Mutating a minibinder against a PilT domain protein

The target is a PilT domain protein from Nitrospirota.

Target sequence: MLFVFVDTSALVAFFDKSDNHHLEAIAKMKVIKQQKIKLLMSDYIFDETVTMVLAKVGHKIAVEVGESILNQHIIKIVSLSDAIKRRAWEYFKRHNDKIYSFTDCTSFVLMEEKGISYYFSFDDDFKRAGFIDIYRRYL

Starting binder sequence: SDEEMLQRFLEALAEQADKILFDVLEIFDFTDEDIDRLIEIARRIRAGETTVDELDREDRKLFRRAFILYKAVFR

Modelled complex:
Amino acid sequence: MLFVFVDTSALVAFFDKSDNHHLEAIAKMKVIKQQKIKLLMSDYIFDETVTMVLAKVGHKIAVEVGESILNQHIIKIVSLSDAIKRRAWEYFKRHNDKIYSFTDCTSFVLMEEKGISYYFSFDDDFKRAGFIDIYRRYL
Amino acid sequence: SDEEMLQRFLEALAEQADKILFDVLEIFDFTDEDIDRLIEIARRIRAGETTVDELDREDRKLFRRAFILYKAVFR
Repeated sequence: MLFVFVDTSALVAFFDKSDNHHLEAIAKMKVIKQQKIKLLMSDYIFDETVTMVLAKVGHKIAVEVGESILNQHIIKIVSLSDAIKRRAWEYFKRHNDKIYSFTDCTSFVLMEEKGISYYFSFDDDFKRAGFIDIYRRYL
Repeated sequence: SDEEMLQRFLEALAEQADKILFDVLEIFDFTDEDIDRLIEIARRIRAGETTVDELDREDRKLFRRAFILYKAVFR
């Protein structure tokens, strides 16, 4: 079974009708579903997504977004281990030249740990970190 | 408001005019059977034959899950 990492930018685009990538995110999610590709995200990505929706839109919508993410089977949510968090911190300290968030670093380390090479994101950070856009392989 | 969103959702289901809604439902694990059931529920509610609270447990759970997703995406 193929896993593809999904980040906050893709999730926010999917749930936010005003996002410039909204329709693109839905179209890509449809193909991902049709091709039986499984998405993986961390609990840090869940936190960032819900927190961003809370700040951008409001509490009621943030709850509805969170509930939708928790009640589906296309995206597996993984809790970050202490070991992954420590490795992510070392990665964060080493890579000041690319302006990665700590959440980005946890995502990169989790992907390496799981052997995941492909991502679904509208940000360039995963490409800069050496991962492969799922669009180039399957979409 | 929730009531406005509910009326929009019932209409979108019953009239089947919004392909994006059905794509979103499919993405989030609603089967063809689930979608057919949702359409039937929406038509019954619009006809005044039932309400969400009067649905049996399984249909109420299905409908509420779909409505939460609708509100998350289509607000």

All structures and outcomes here come from a model's predictions, and none from experiment.

Round 1. What does p.Phe28Trp do in the binder's loop after helix 2? Prediction: it ranks level with the starting design, which remains the current lead. Phe28 nestles against target Phe14, Phe15, Ser68 and Gln72. The larger indole also reaches target Ile69 and Ile74 and hydrogen-bonds to the Ser68 backbone. Binder Asp29, however, loses some of its hold on target His73, which may cancel the gain.

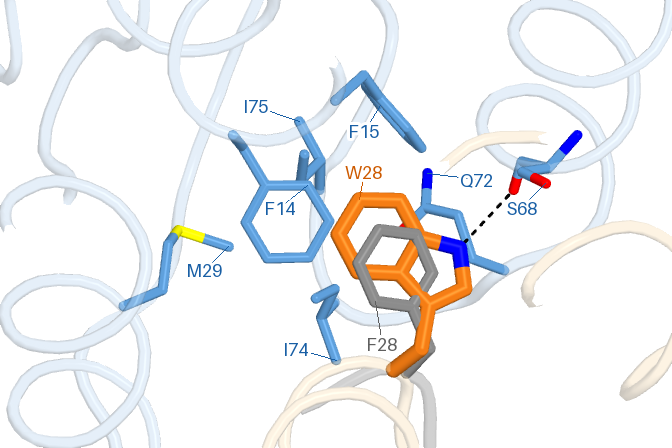
The p.Phe28Trp mutation near target Phe14, Phe15 and Gln72, with the old side chain gray, the new one orange and target residues blue. In every panel, a dashed line is a polar contact in that particular model; a bond that most other predictions lack is treated as absent in the text.

Round 2. How does p.Asp29Tyr fare, one step along the loop? Prediction: it scores below the current lead. Asp29 forms a salt bridge with target Lys33 and hydrogen-bonds to target His73, including its backbone. Tyrosine simply rests against Lys33 and Ile74, apparently a poor exchange for those polar links.

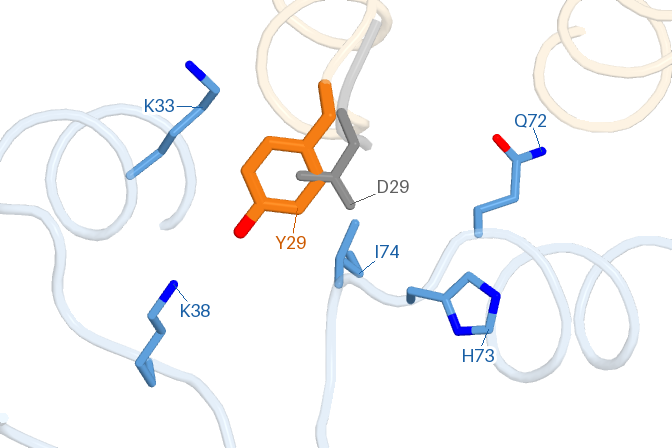
The p.Asp29Tyr mutation with target Lys33, His73 and Ile74.

Round 3. What follows from p.Phe74Met, near the binder's C-terminus? Prediction: the mutation is expected to weaken binding and is dropped. Both side chains only graze target Lys17, so direct contacts do not explain the result. The effect may be indirect, since binder Ile27 slips off target Phe14.

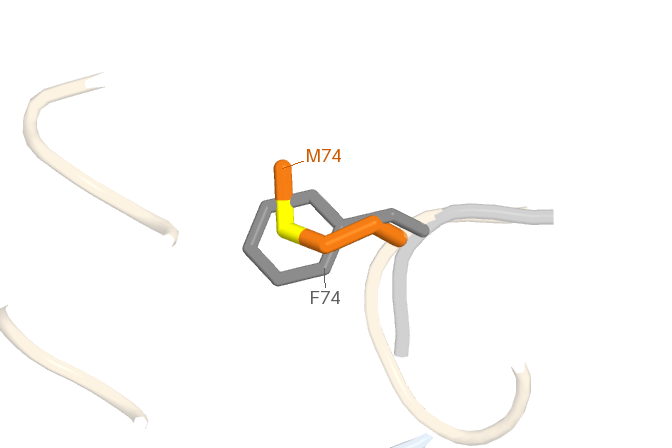
The p.Phe74Met mutation, with no target residue near enough to draw.

Round 4. How does p.Glu26Asp + p.Ile27Ala + p.Ile68Ser, spanning helices 2 and 4, compare? Prediction: it ranks better and becomes the current lead. Glu26 hardly met the target, whereas Asp26 makes a backbone hydrogen bond and a salt bridge to target Lys33, which binder Asp29 no longer pairs with. Ala27 keeps target Phe14 and Met29 but releases Lys30. Ser68 hydrogen-bonds to target Glu64, a polar partner that isoleucine only leaned on. Binder Phe28 now also reaches target Met29, Ile69 and Ile75, perhaps because alanine leaves room. No single mutation can take the credit.

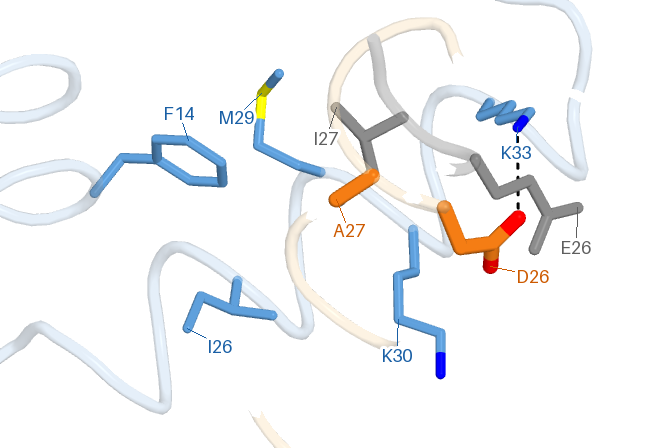
The p.Glu26Asp and p.Ile27Ala mutations with target Phe14, Met29, Lys30 and Lys33.

Round 5. What happens with p.Arg75His at the binder's last residue? Prediction: the score is essentially unchanged, and arginine stays. Histidine gives up a salt bridge to target Asp16 and a hydrogen bond to the Phe15 backbone, but still lies against Val57 and Ile61. That packing may matter more than the charge.

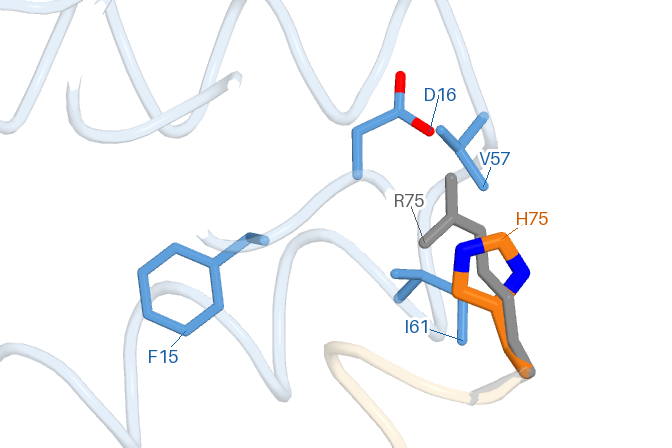
The p.Arg75His mutation with target Phe15, Asp16, Val57 and Ile61.

Round 6. Where does p.Lys19Arg + p.Phe28Tyr + p.Val73Arg rank? Prediction: far worse than the current lead, with no reliable placement on the target. Position 19 in helix 2 stays positive, where lysine already sat near target Lys30. Tyr28 brings a hydroxyl to a largely nonpolar pocket, and Arg73 puts a charge where valine in helix 4 touched target Phe15 and Lys17. Any of these could contribute.

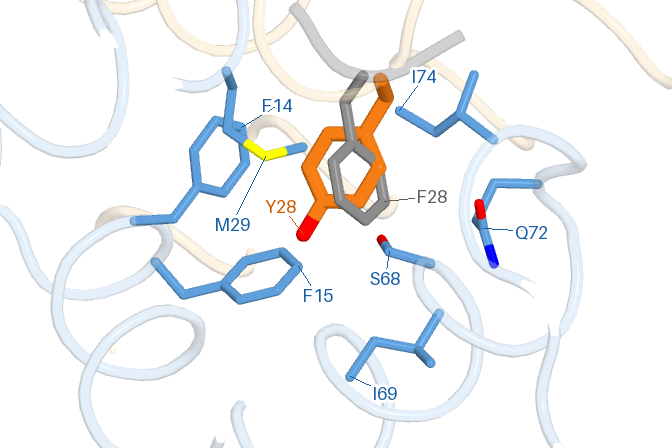
The p.Phe28Tyr mutation, laid onto the earlier design's pose, with target Phe14, Phe15, Met29 and Ile69.

Round 7. What is the effect of p.Ser1Lys + p.Phe28Leu + p.Asp29Glu? Prediction: the set is modelled to destabilize the complex greatly and is discarded. Binder residue 1 has no lasting contact either way, and Glu29 retains the hydrogen bond to the target His73 backbone. Leu28 keeps target Phe14, Phe15 and Gln72 but loses Met29, Ser68, Ile69 and Ile75. An underfilled pocket is a plausible cause, though leucine is not tested alone.

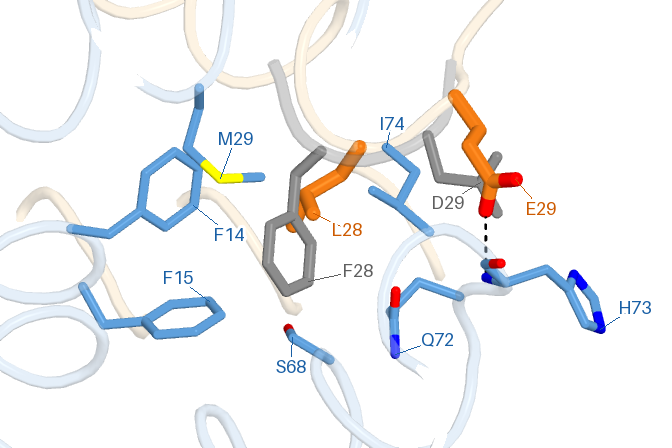
The p.Phe28Leu and p.Asp29Glu mutations with target Phe14, Phe15, Gln72 and His73.

Round 8. How does helix 2 respond to p.Asp23Leu? Prediction: the variant is inferior by the score, so aspartate stays. Asp23 lies against target Lys30 and forms a salt bridge with it. Leucine only brushes Ile26 and Lys30, seemingly offering too little packing to replace the charge pair.

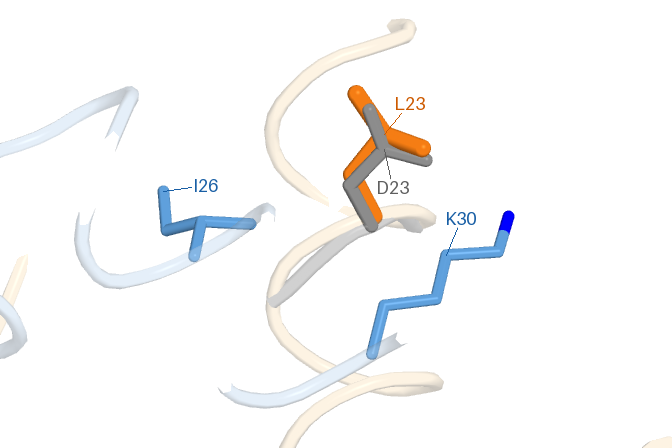
The p.Asp23Leu mutation with target Ile26 and Lys30.

Round 9. What comes of p.Asp2Pro + p.Asp29Glu + p.Arg75Glu? Prediction: it scores far below the current lead. Pro2, in helix 1, loses the salt bridge to target Lys60, while Glu29 hydrogen-bonds to the target backbone at His73 and Ile74. Glu75 leaves target Phe15, Asp16, Val57 and Ile61 for Lys17, possibly repelled by Asp16. Binder Phe28 also loses target Ile69 and Ile75. The individual effects cannot be separated.

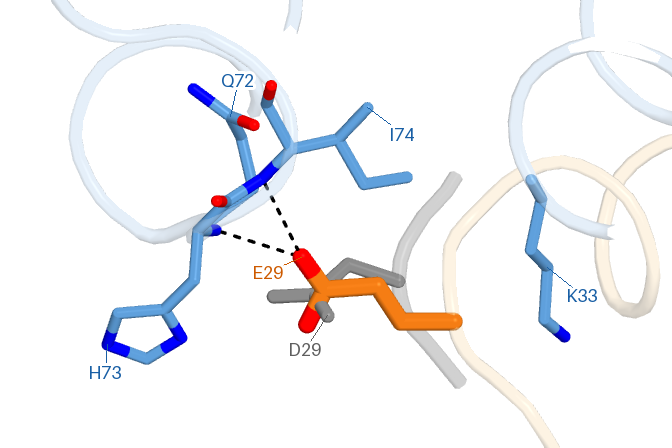
The p.Asp29Glu mutation with target Lys33, Gln72, His73 and Ile74.

Round 10. What does p.Ala72Gln do in helix 4? Prediction: it is expected to weaken binding severely and is set aside. Alanine's methyl group fits against target Phe15, Glu64 and Val65. With glutamine, the model cannot settle on a bound arrangement, suggesting that a long polar side chain does not suit this close fit.

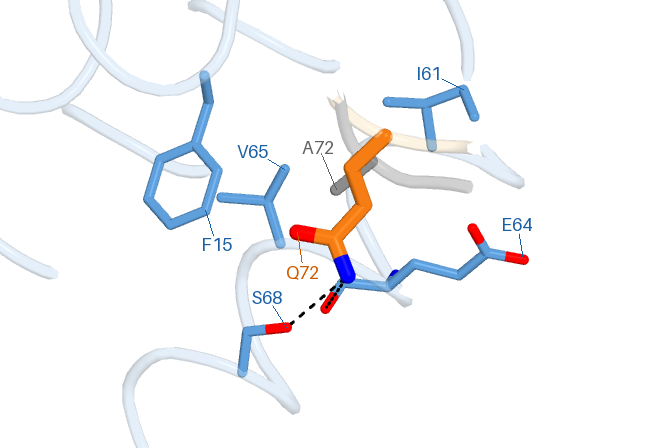
The p.Ala72Gln mutation with target Phe15, Glu64 and Val65.

Round 11. How does p.Asp23Phe + p.Leu69Val + p.Lys71Tyr compare? Prediction: it ranks far worse than the current lead, and its docking is uncertain. The mutations remove the charges that paired binder Asp23 with target Lys30 and, in helix 4, binder Lys71 with target Glu64. They also shorten the leucine touching target Phe15. The first loss echoes round 8, but all may contribute.

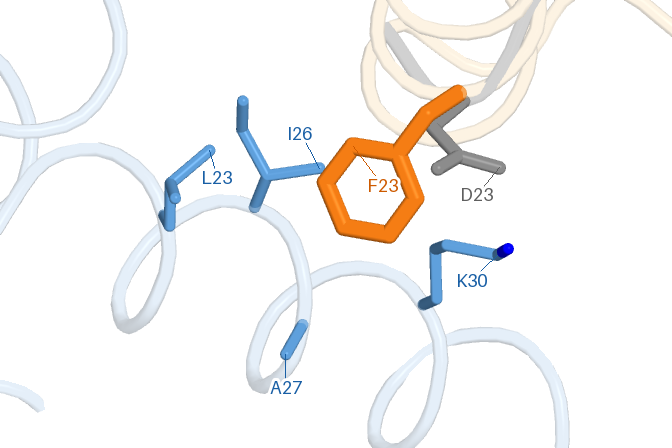
The p.Asp23Phe mutation, laid onto the earlier design's pose, with target Leu23, Ile26 and Lys30.

Round 12. What about p.Leu69Phe? Prediction: it scores about the same, and leucine is retained. The ring extends the contact from target Phe15 to Phe14. Meanwhile binder Asp26 loses its salt bridge to target Lys33 and binder Ala27 leaves target Met29, so gains and losses may balance.

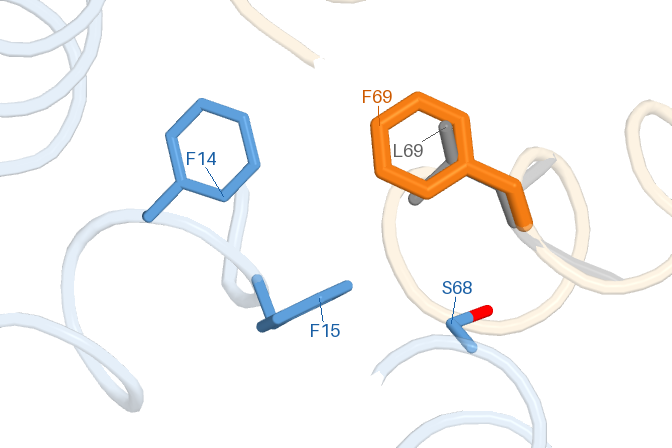
The p.Leu69Phe mutation with target Phe14, Phe15 and Ser68.

Round 13. What changes with p.Asp2Trp? Prediction: the ranking barely moves, and the current lead stands. Tryptophan lies against target Lys60 instead of forming a salt bridge with it, so that charge pair seems replaceable.

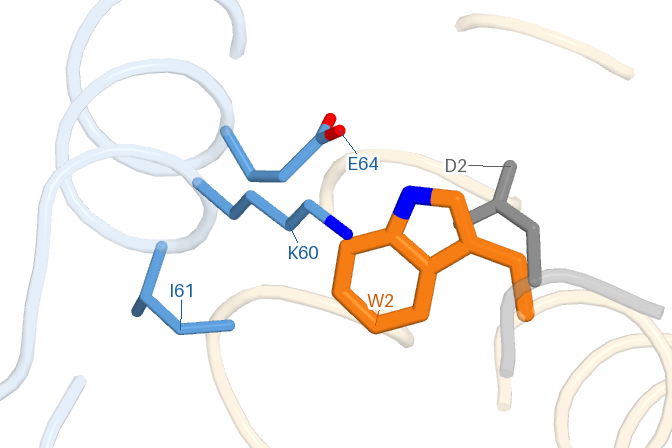
The p.Asp2Trp mutation with target Lys60, Ile61 and Glu64.

Round 14. How does p.Phe28Val + p.Val73Tyr + p.Arg75His fare? Prediction: it is far inferior by the score, with no dependable bound structure. His75 alone made little difference in round 5, which points toward the other mutations. Valine may underfill the pocket around target Phe14 and Phe15, while Tyr73 may crowd Phe15 and Lys17.

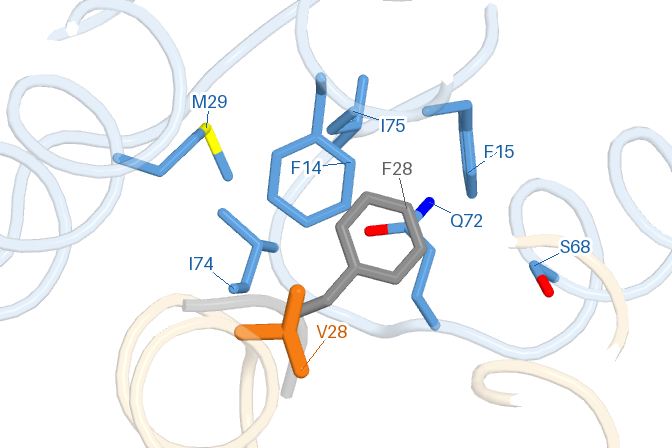
The p.Phe28Val mutation with target Phe14, Phe15, Met29 and Ile75.

Round 15. What results from p.Asp2Glu + p.Leu69Arg + p.Lys71Glu? Prediction: a large computed destabilization of the complex rules it out, and the binder's position is unresolved. Glu2 preserves the charge that paired with target Lys60. Arg69 brings a charge to the leucine's site on target Phe15, and Glu71 replaces attraction to target Glu64 with likely repulsion. Either could be responsible.

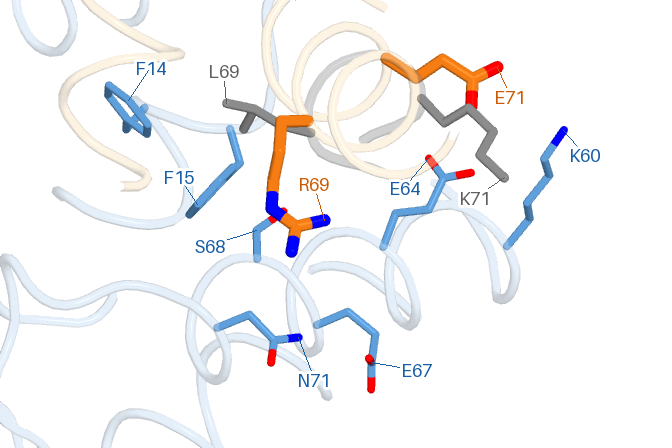
The p.Leu69Arg and p.Lys71Glu mutations with target Phe14, Phe15 and Glu64.

Round 16. Where does p.Asp29Met place? Prediction: far below the current lead in score. Methionine touches target Gln72 and His73, but loses Ile74 and the hydrogen bond to the His73 backbone. Tyrosine lost that bond too, suggesting that it helps hold the loop in place.

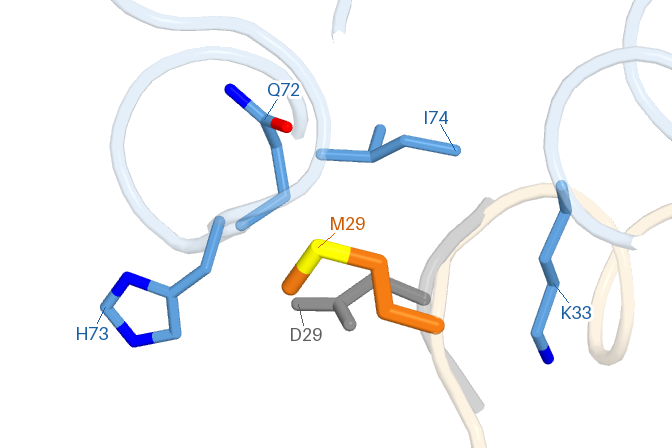
The p.Asp29Met mutation with target Gln72, His73 and Ile74.

Round 17. What does p.Phe28Trp do in the current lead? Prediction: it is modelled to strengthen binding and is carried forward. Tryptophan keeps all of phenylalanine's partners, adds target Ile74 and makes a backbone hydrogen bond to target Lys33, although binder Asp26 loses its salt bridge there. The same mutation was neutral in round 1, so its benefit seems to depend on the round 4 changes, perhaps the smaller neighbor Ala27.

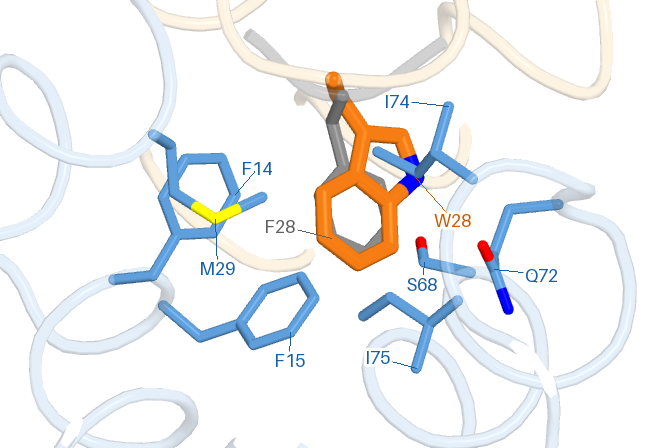
The p.Phe28Trp mutation with target Phe14, Phe15, Met29, Ile74 and Ile75.

Round 18. How does p.Asp2Glu + p.Thr31Asp + p.Ala72Leu compare? Prediction: it ranks worse and is not kept. Glu2 loses target Lys60, and loop position 31 has no persistent contact before or after. Leu72 keeps alanine's partners, but binder Trp28 loses target Ile69 and binder Ser68 loses its hydrogen bond to target Glu64. Leucine's bulk may push the surfaces apart, though its effect is not isolated.

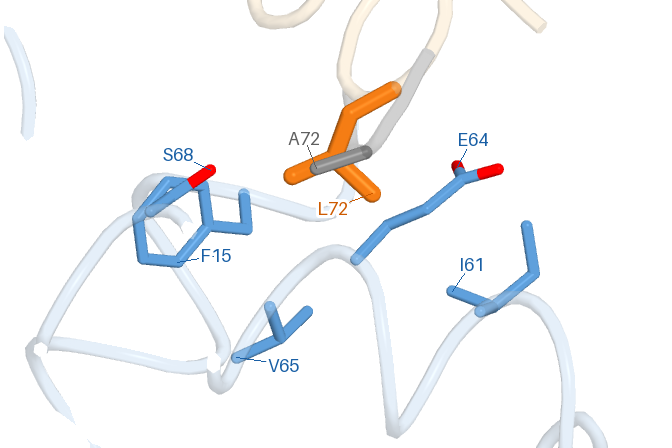
The p.Ala72Leu mutation with target Phe15, Glu64 and Val65.

Round 19. What does p.Ile20Tyr do in helix 2? Prediction: it scores above the current lead and replaces it. Isoleucine only skims target Leu23 and Ile26. Tyrosine packs against target His22 and Leu23 and hydrogen-bonds to His22, so its reach and polar tip probably suit this mixed surface.

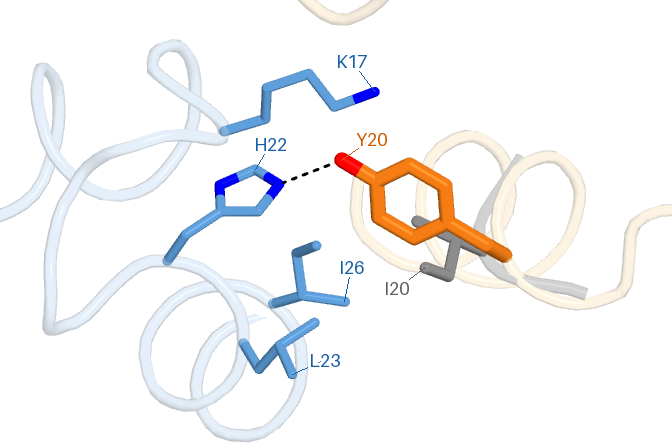
The p.Ile20Tyr mutation with target His22, Leu23 and Ile26.

The best design overall carries p.Ile20Tyr + p.Glu26Asp + p.Ile27Ala + p.Phe28Trp + p.Ile68Ser. It ranks far better than the start, and its interface is predicted with confidence.

Final binder sequence: SDEEMLQRFLEALAEQADKYLFDVLDAWDFTDEDIDRLIEIARRIRAGETTVDELDREDRKLFRRAFSLYKAVFR

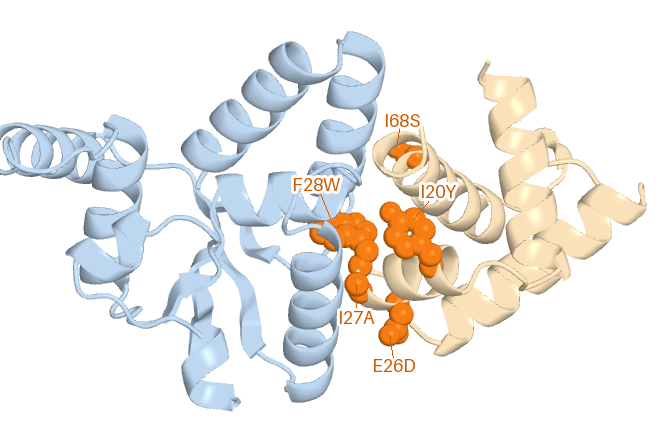
The final complex, with the target pale blue, the binder pale orange and side chains that differ from the start as orange spheres.

What does this target want from a binder? The predictions favor a large aromatic at binder position 28, filling the pocket lined by target Phe14, Phe15, Met29, Ile69, Ile74 and Ile75. Tryptophan does best there in a design that also carries Asp26, Ala27 and Ser68. Around target Phe15, the favored binder residues are nonpolar: leucine or phenylalanine at 69, a small alanine at 72 and valine at 73. Binder Phe74 is preferred to methionine despite its slight contact.

Beyond that core, the predictions favor binder Tyr20 against target His22 and Leu23, Asp23 opposite target Lys30, and Asp29 at the target His73 backbone. Binder Ser68 and Lys71 complement target Glu64, though neither is tested alone. Position 2 tolerates tryptophan, and position 75 tolerates histidine, which preserves packing on target Val57 and Ile61.

The predictions argue against leucine at 23, tyrosine or methionine at 29, and a long polar side chain at 72. On the less certain evidence of combined mutations, they also disfavor shrinking residue 28, placing charges against target Phe15, and making positions 71 or 75 acidic.